The target is the universal stress protein from a Dehalococcoidia bacterium.

Target sequence: MDSSSSSGRGDTHRVGYRRILVPTDGSPLAEAAYVHARAISAEHRADVVILRSVVPRANRLALGGAVAMAPGAVQLLATLNADVEAELEVARANVREVRDAFESRGVRCAPPRVVEGVPGEVIIRVARDLRCDLIVMSTHGRSGLGRLVLGSVAQYVVAHLEDPALLLCRPAHHGQP

Starting minibinder sequence: GTERFRHKDYELELDDKNKISKVTPIATNKPIVVKGKLAVAVILHPSGSIEIIYEDGSVLTIN

This is the structural model for those sequences.
């Protein structure tokens, strides 16, 4: 007879997801993750946290030590500061747009996060700090190669996953509304 | 080429289209071939269990 999804899972005490972390890099490749996150949020009545990491400016300046010693370093540093501020504002606008799209479909969102740091480390730390029980992210495609590979961020998260589950999905073929 | 990665007691293999094509328990080294349906996502649990989500919405659970 029919094996229902509950009987087919072999686990009748499964705990529902309560808070889903959705990292985004602002690219259309991340949109496949939104589809899965919305579906799981609807099924489990889970909150969604949109997260975007930005590479720390101090790391960029430290890597450019030779540049800091060159003539014109003050002007270069001022330009780099303005570029970082512009990048942060783009990131803030992006996470607001994504949050609004989730909320327009009835998904409850906690405040979105823009955090400076290396993406994989930020994802793991924010998931722990906010007590997320699911991370939803896509694998990354390579432009020009015609195939998708597991990106370095996803590899880091898989290797360091402790408490939350991780949903990995393939990117959409084209942007989704 | 194919790409492989490990989660807990399993090795997962992605085909050249980044679909999960095999899941192999490390202990047995006997692969579970994912066949007949297009996998669109996988859920990796800290316990080591794996859920494979197919395009039609069905789910295969591997413990």
């Amino acid at each position: 007879m029919d094996s229902s999804s509950s009987s087919g899972r072999g686990d009748t005490h499964r705990v529902g997801y309560r808070r889903i972390l959705v990292p985004t890099d602002g690219s259309p490749l991340a949109e496949a993750a939104y589809v899965h996150a919305r579906a799981i949020s609807a099924e489990h009545r889970a909150d969604v946290v949109i997260l975007r990491s930005v590479v720390p400016r101090a790391n960029r300046l430290a890597l450019g030590g030779a540049v800091a010693m060159a003539p014109g370093a003050v002007q270069l540093l001022a330009t780099l500061n303005a570029d970082v501020e512009a990048e942060l504002e783009v990131a803030r606008a992006n996470v607001r747009e994504v949050r609004d799209a989730f909320e327009s479909r009835g998904v409850r969102c906690a405040p979105p996060r823009v955090v400076e740091g290396v993406p994989g480390e930020v994802i793991i730390r924010v998931a722990r700090d906010l007590r997320c029980d699911l991370i939803v992210m896509s694998t990354h495609g390579r432009s020009g190669l015609g195939r998708l590979v597991l990106g370095s961020v996803a590899q880091y998260v898989v290797a360091h996953l402790e408490d939350p589950a991780l949903l990995l999905c393939r990117p959409a073929h084209h942007g989704q509304p | 080429g194919t790409e492989r990665f490990r989660h807990k007691d399993y090795e997962l293999e992605l085909d050249d289209k980044n679909k999960i094509s095999k899941v192999t328990p490390i202990a047995t080294n006997k692969p579970i071939v994912v066949k007949g349906k297009l996998a669109v996502a996988v859920i990796l649990h800290p316990s080591g269990s794996i859920e494979i989500i197919y395009e039609d919405g069905s789910v295969l659970t591997i413990n």

All structures here are predicted, and every effect on binding is inferred from how the modelled interface is rated, with nothing measured.

The first candidate changes the binder's G to Q at position 1, and the calculation has no real preference between the two. Neither residue makes a lasting contact with the target from this terminal loop. Elsewhere, binder V42 and L44 pick up contacts with target L168 and L166, to no net effect. The starting design remains the reference, the best design so far.

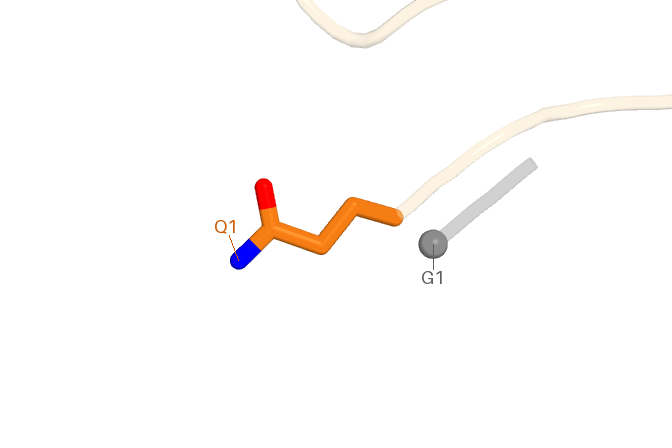
G to Q at binder position 1, with no target residue near enough to draw; close-ups show the old side chain in gray, the new in orange and target residues in blue. Throughout, dashed lines are the polar contacts of just the one model drawn; the text goes by what most predictions agree on, which may be fewer bonds.

Mutating H to M at position 45 gives a poorer predicted binder. Both side chains, on the binder's fourth strand, only graze target Y17 and A165. Binder V42 and L44 again gain contacts, so the contact pattern does not explain the decline. H45 stays.

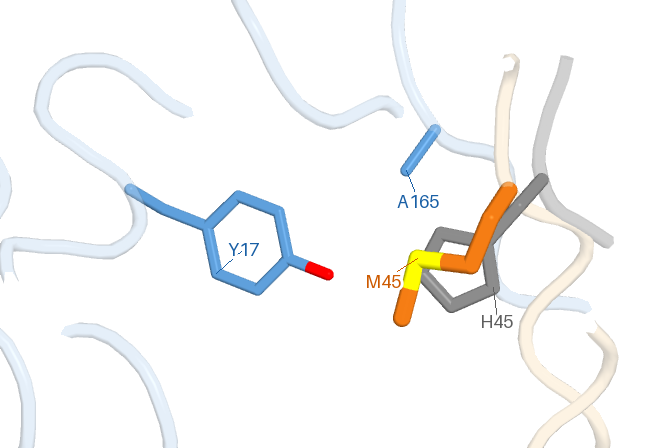
H to M at position 45, with target Y17 and A165.

P to N at position 46 is strongly disfavored by the calculation. In the loop just after the fourth strand, the proline lies against target E162, D163, P164 and A165, whereas asparagine reaches only D163. The rigid ring probably both shapes the loop and supplies a compact nonpolar surface, which a flexible, polar residue cannot replace. The reference keeps P46.

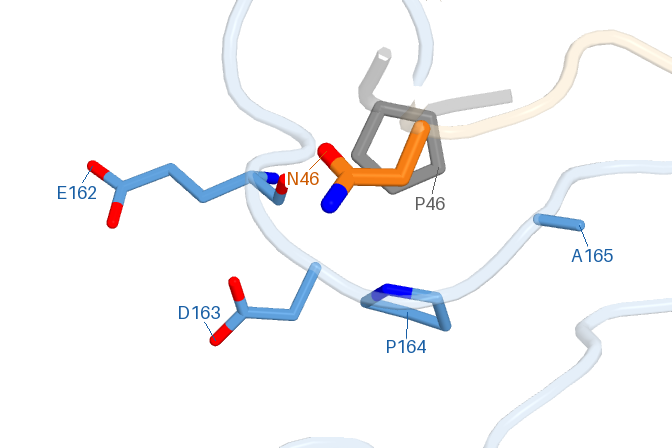
P to N at position 46, with target E162, D163, P164 and A165.

With E to Y at position 3, the design is a better predicted binder. The glutamate, on the first strand, makes a hydrogen bond to the backbone of target L150. Tyrosine gives that up and rests against V149, L150 and Q155. Covering this largely hydrophobic patch with an aromatic ring appears to be worth more than the polar bond. This candidate becomes the reference.

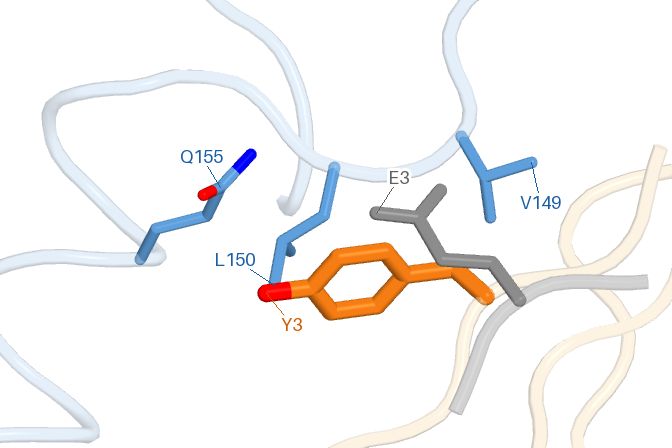
E to Y at position 3, with target V149, L150 and Q155.

T to V at position 61 leaves predicted binding about where it was. The position is on the sixth strand, and neither residue engages the target, so trading a hydroxyl for a methyl group has little to act on. The mutation is not kept.

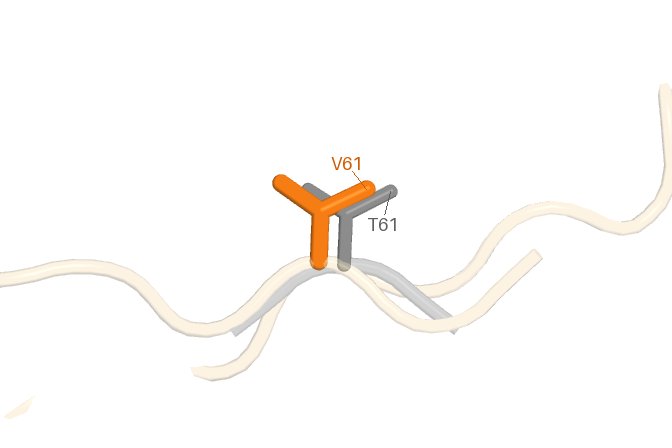
T to V at position 61, with no target residue near enough to draw.

Changing L to F at position 44 makes a far poorer predicted binder. The leucine, on the fourth strand, sits against target L166 and forms a backbone hydrogen bond with it. Phenylalanine keeps both interactions and also reaches V158 and L168, but the whole binder shifts. Binder Y3 loses target L150, while binder H7, K8 and K19 find new contacts with target V158, E162 and R147, respectively. The ring is probably too bulky to fit in the original arrangement, and the extra contacts do not compensate. L44 stays.

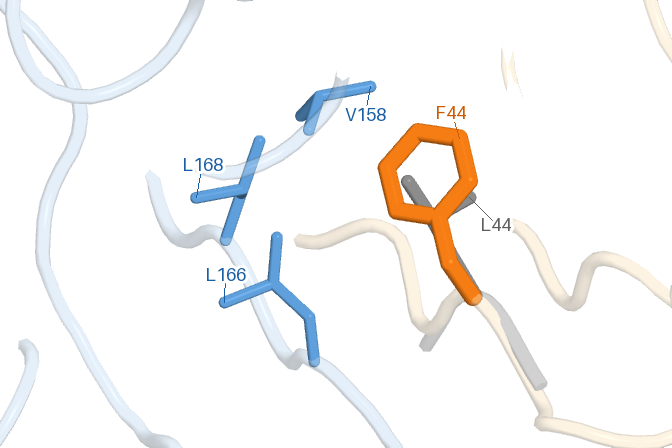
L to F at position 44, with target V158, L166 and L168.

The calculation favors Y to H at position 54. Neither residue has a stable contact with the target from this site on the fifth strand, so the interface offers no explanation. An indirect effect through the binder's own fold is possible. H54 joins Y3 in the reference.

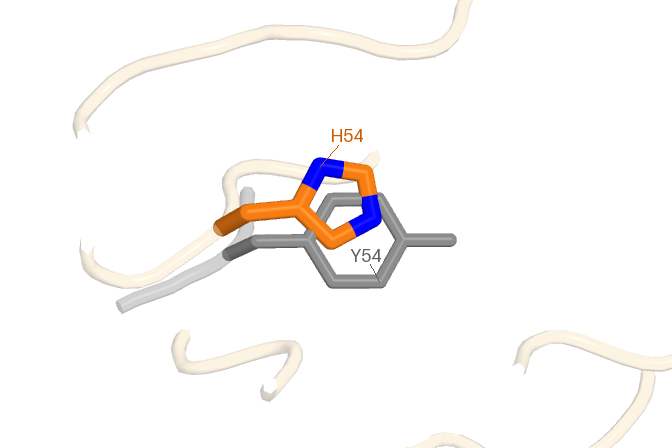
Y to H at position 54, with no target residue near enough to draw.

L to V at position 38 yields a poorer predicted binder. This loop leucine brushes target R170, and the shorter valine makes no sustained contact. Binder L14 also loses target L150, and binder K17 loses a backbone hydrogen bond to R170, although binder L44 gains V158. The cost may lie in this wider rearrangement more than at position 38 itself. The reference is unchanged.

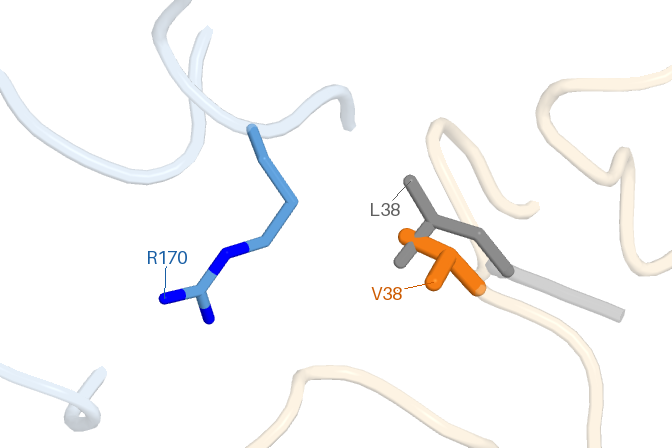
L to V at position 38, with target R170.

K to L at position 19 is favored by the calculation. The lysine, in a binder loop, makes only glancing contact with target R170. Leucine lightly touches T139, L168, C169 and R170. Removing a positive charge near the arginine and offering a nonpolar side chain to its neighbors plausibly helps. The gain comes even though the L14–L150 contact and the K17–R170 hydrogen bond between binder and target disappear here too. L19 is carried into the reference.

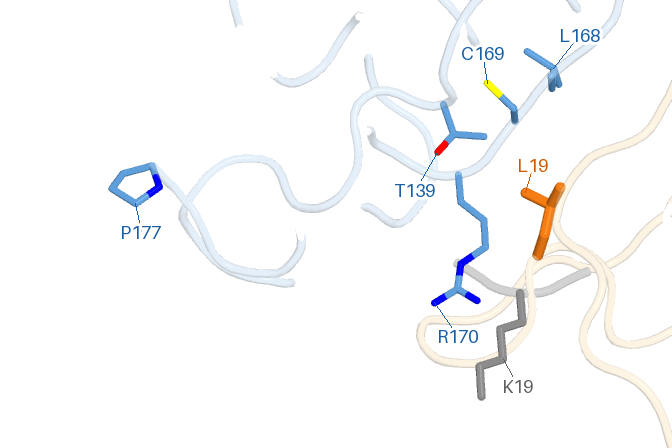
K to L at position 19, with target T139, L168, C169, R170 and P177.

At the same site, L to I at position 19 is about as good a predicted binder as the reference. Isoleucine replaces the leucine's scattered light touches with firmer packing on target L168 and C169. The tie suggests that an uncharged, aliphatic side chain matters more here than its exact branching. L19 is retained.

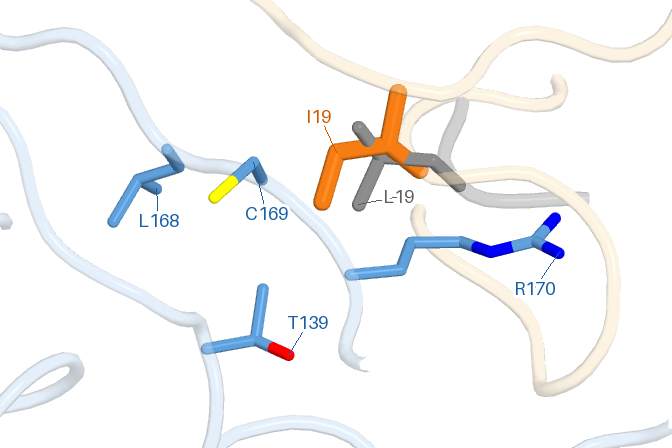
L to I at position 19, with target T139, L168, C169 and R170.

The calculation is indifferent to I to L at position 43. Both isomers rest on target L167 from the fourth strand, presenting a similar hydrophobic surface. Added contacts from binder L14 to target L150 and from binder V42 to target L168 bring no clear benefit, and I43 stays.

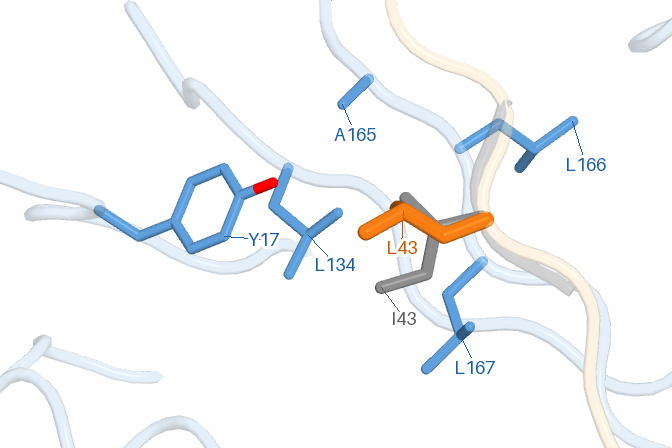
I to L at position 43, with target Y17, L134, A165, L166 and L167.

L to F at position 38 is neither favored nor disfavored. In the current reference the leucine lies against target R170, while phenylalanine has no persistent target contact. That contact therefore seems dispensable, and its loss alone is unlikely to explain the earlier result with valine. The reference keeps L38.

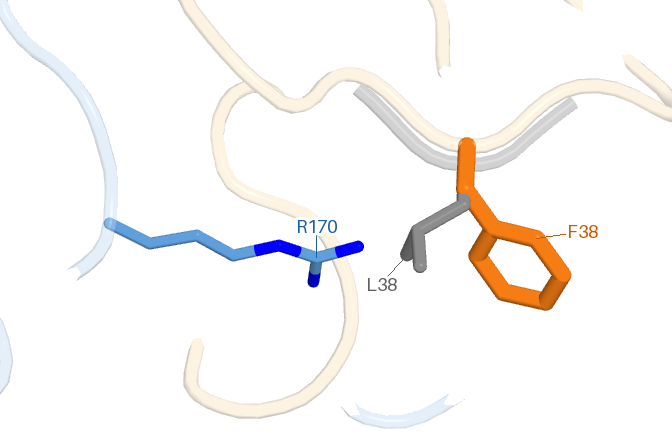
L to F at position 38, with target R170.

A poorer predicted binder results from V to M at position 40. The valine, on the fourth strand, both packs against target R170 and shares a backbone hydrogen bond with it. Methionine preserves the bond, but its side chain meets target H36 instead. Binder K17 regains its hydrogen bond to R170 and binder V42 contacts L168, without rescuing the design. A short, β-branched residue probably supports this strand and fits beside the arginine better than a long, flexible one. V40 stays.

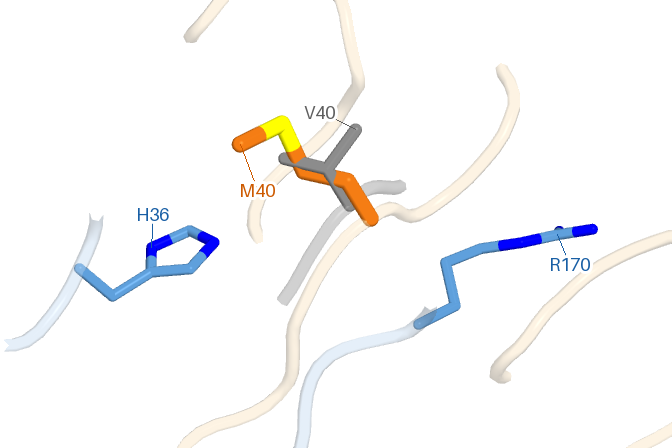
V to M at position 40, with target H36 and R170.

K to E at position 17 makes little difference to predicted binding. Either residue only skims target R170 from this binder loop. Reversing the charge might be expected to attract the arginine, but no salt bridge appears in the model. The mutation is dropped.

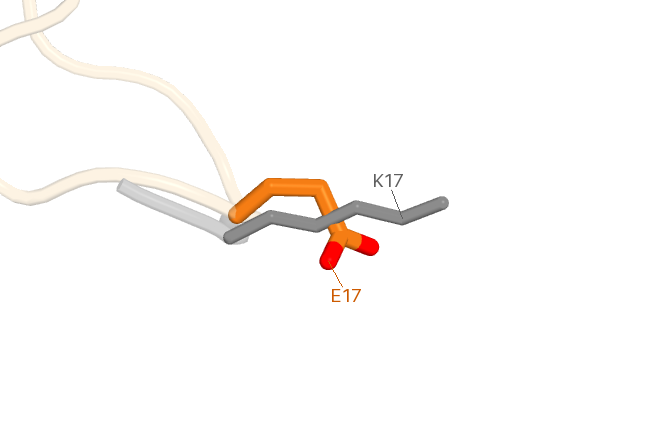
K to E at position 17, with no target residue near enough to draw.

The mutation of L to F at position 14 is disfavored by the calculation. From the second strand, leucine lightly touches target V149 and L150, whereas phenylalanine settles against L168. Binder Y3 then loses V149 and Q155, while binder F5 and L44 gain Q155 and V158, respectively. The larger ring seems to disturb the neighboring packing at the expense of the tyrosine's patch. The reference keeps L14.

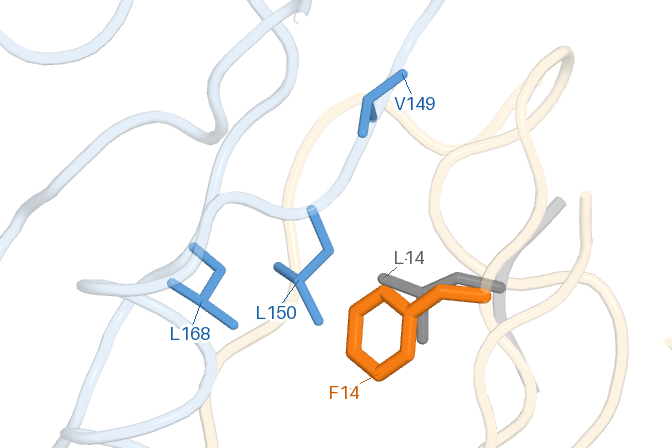
L to F at position 14, with target V149, L150 and L168.

F to A at position 5 produces a poorer predicted binder. Both residues contact target V158 from the first strand, and binder V42 and L44 even gain contacts, so no lost partner accounts for the result. A methyl group buries much less surface than a phenyl ring, however, which may leave this part of the interface underfilled. F5 stays.

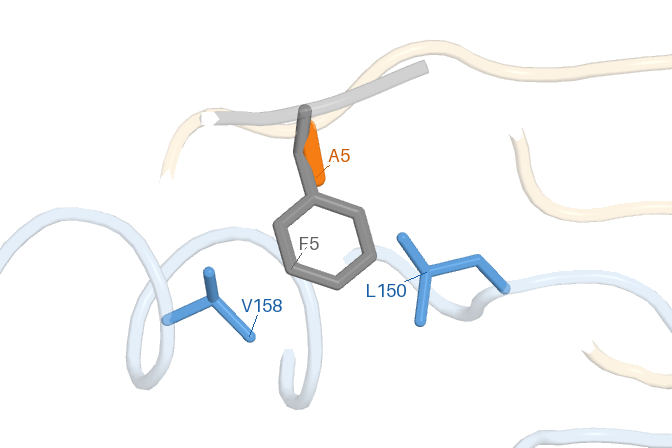
F to A at position 5, with target L150 and V158.

With D to N at position 16, the candidate is level with the reference as a predicted binder. The loop aspartate grazes target V149, and asparagine grazes both V149 and R170. Binder D15 also gains a backbone hydrogen bond to R170. These peripheral changes appear to count for little, and D16 is retained.

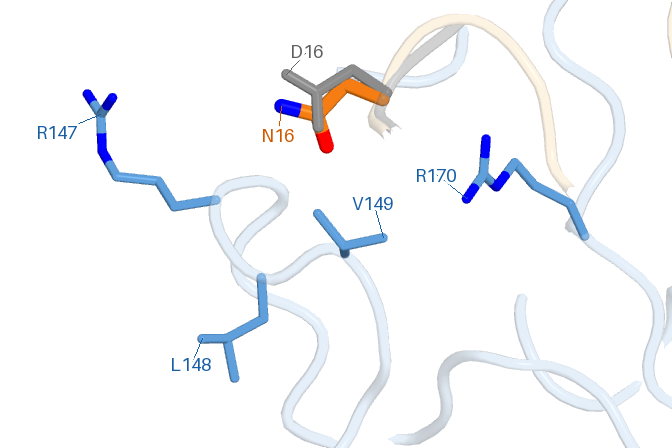
D to N at position 16, with target R147, L148, V149 and R170.

Y to F at position 3 draws no clear preference from the calculation. Phenylalanine covers the same target residues as tyrosine: V149, L150 and Q155. The hydroxyl thus seems unnecessary, which points to the aromatic ring as the source of the earlier gain over glutamate. Y3 stays in the reference.

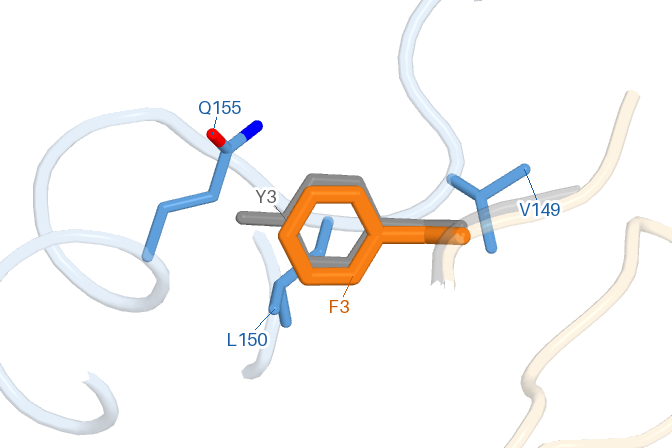
Y to F at position 3, with target V149, L150 and Q155.

T to A at position 2 gives an essentially equivalent predicted binder. Both first-strand residues make only marginal contact with target V149, so the threonine side chain probably contributes little. The backbone hydrogen bond from binder D15 to target R170 appears again without a clear benefit. The mutation is not adopted.

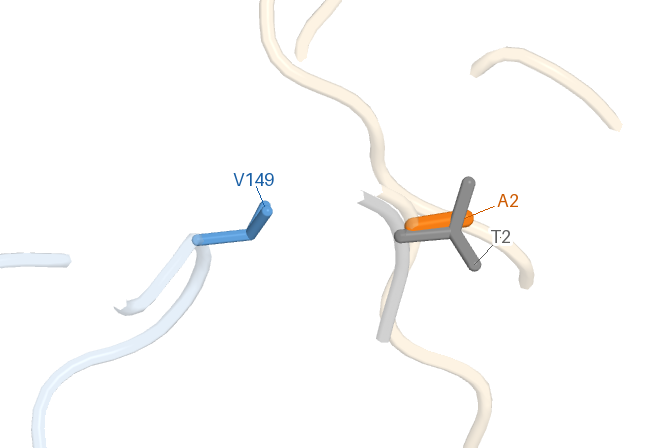
T to A at position 2, with target V149.

The best design overall carries E to Y at position 3, K to L at position 19 and Y to H at position 54. It is a far better predicted binder than the starting design, and its interface is modelled with confidence.

Final sequence: GTYRFRHKDYELELDDKNLISKVTPIATNKPIVVKGKLAVAVILHPSGSIEIIHEDGSVLTIN

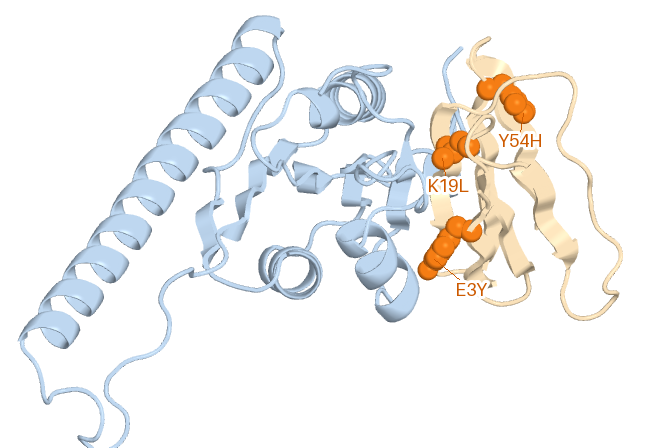
The final complex, with the target in pale blue, the binder in pale orange and the side chains that differ from the start as orange spheres.

Against this target, the predictions favor a binder that pairs a strand with the target's own. Binder V40, V42 and L44 make backbone hydrogen bonds to target R170, L168 and L166, respectively, while binder A41 packs against L167 and C169 and binder I43 against L167. Modest aliphatic side chains suit this strand: valine at 40, isoleucine or leucine at 43, and leucine at 44. Just beyond it, proline at 46 is preferred against target D163, P164 and A165.

Around that strand, the predictions favor hydrophobic cover. Binder position 3 takes an aromatic ring, tyrosine or phenylalanine, over target V149, L150 and Q155. Position 5 does better with phenylalanine than alanine against target V158, and position 19 suits leucine or isoleucine beside target L168 and C169. Histidine is preferred to tyrosine at 54 and to methionine at 45, for reasons the contacts do not reveal.

The calculation disfavors phenylalanine at binder positions 14 and 44, methionine at 40, valine at 38 and asparagine in place of P46, as well as the original charged residues at 3 and 19. Extra contacts are no guarantee of better predicted binding, especially when a bulky side chain makes them by disturbing the packing already in place.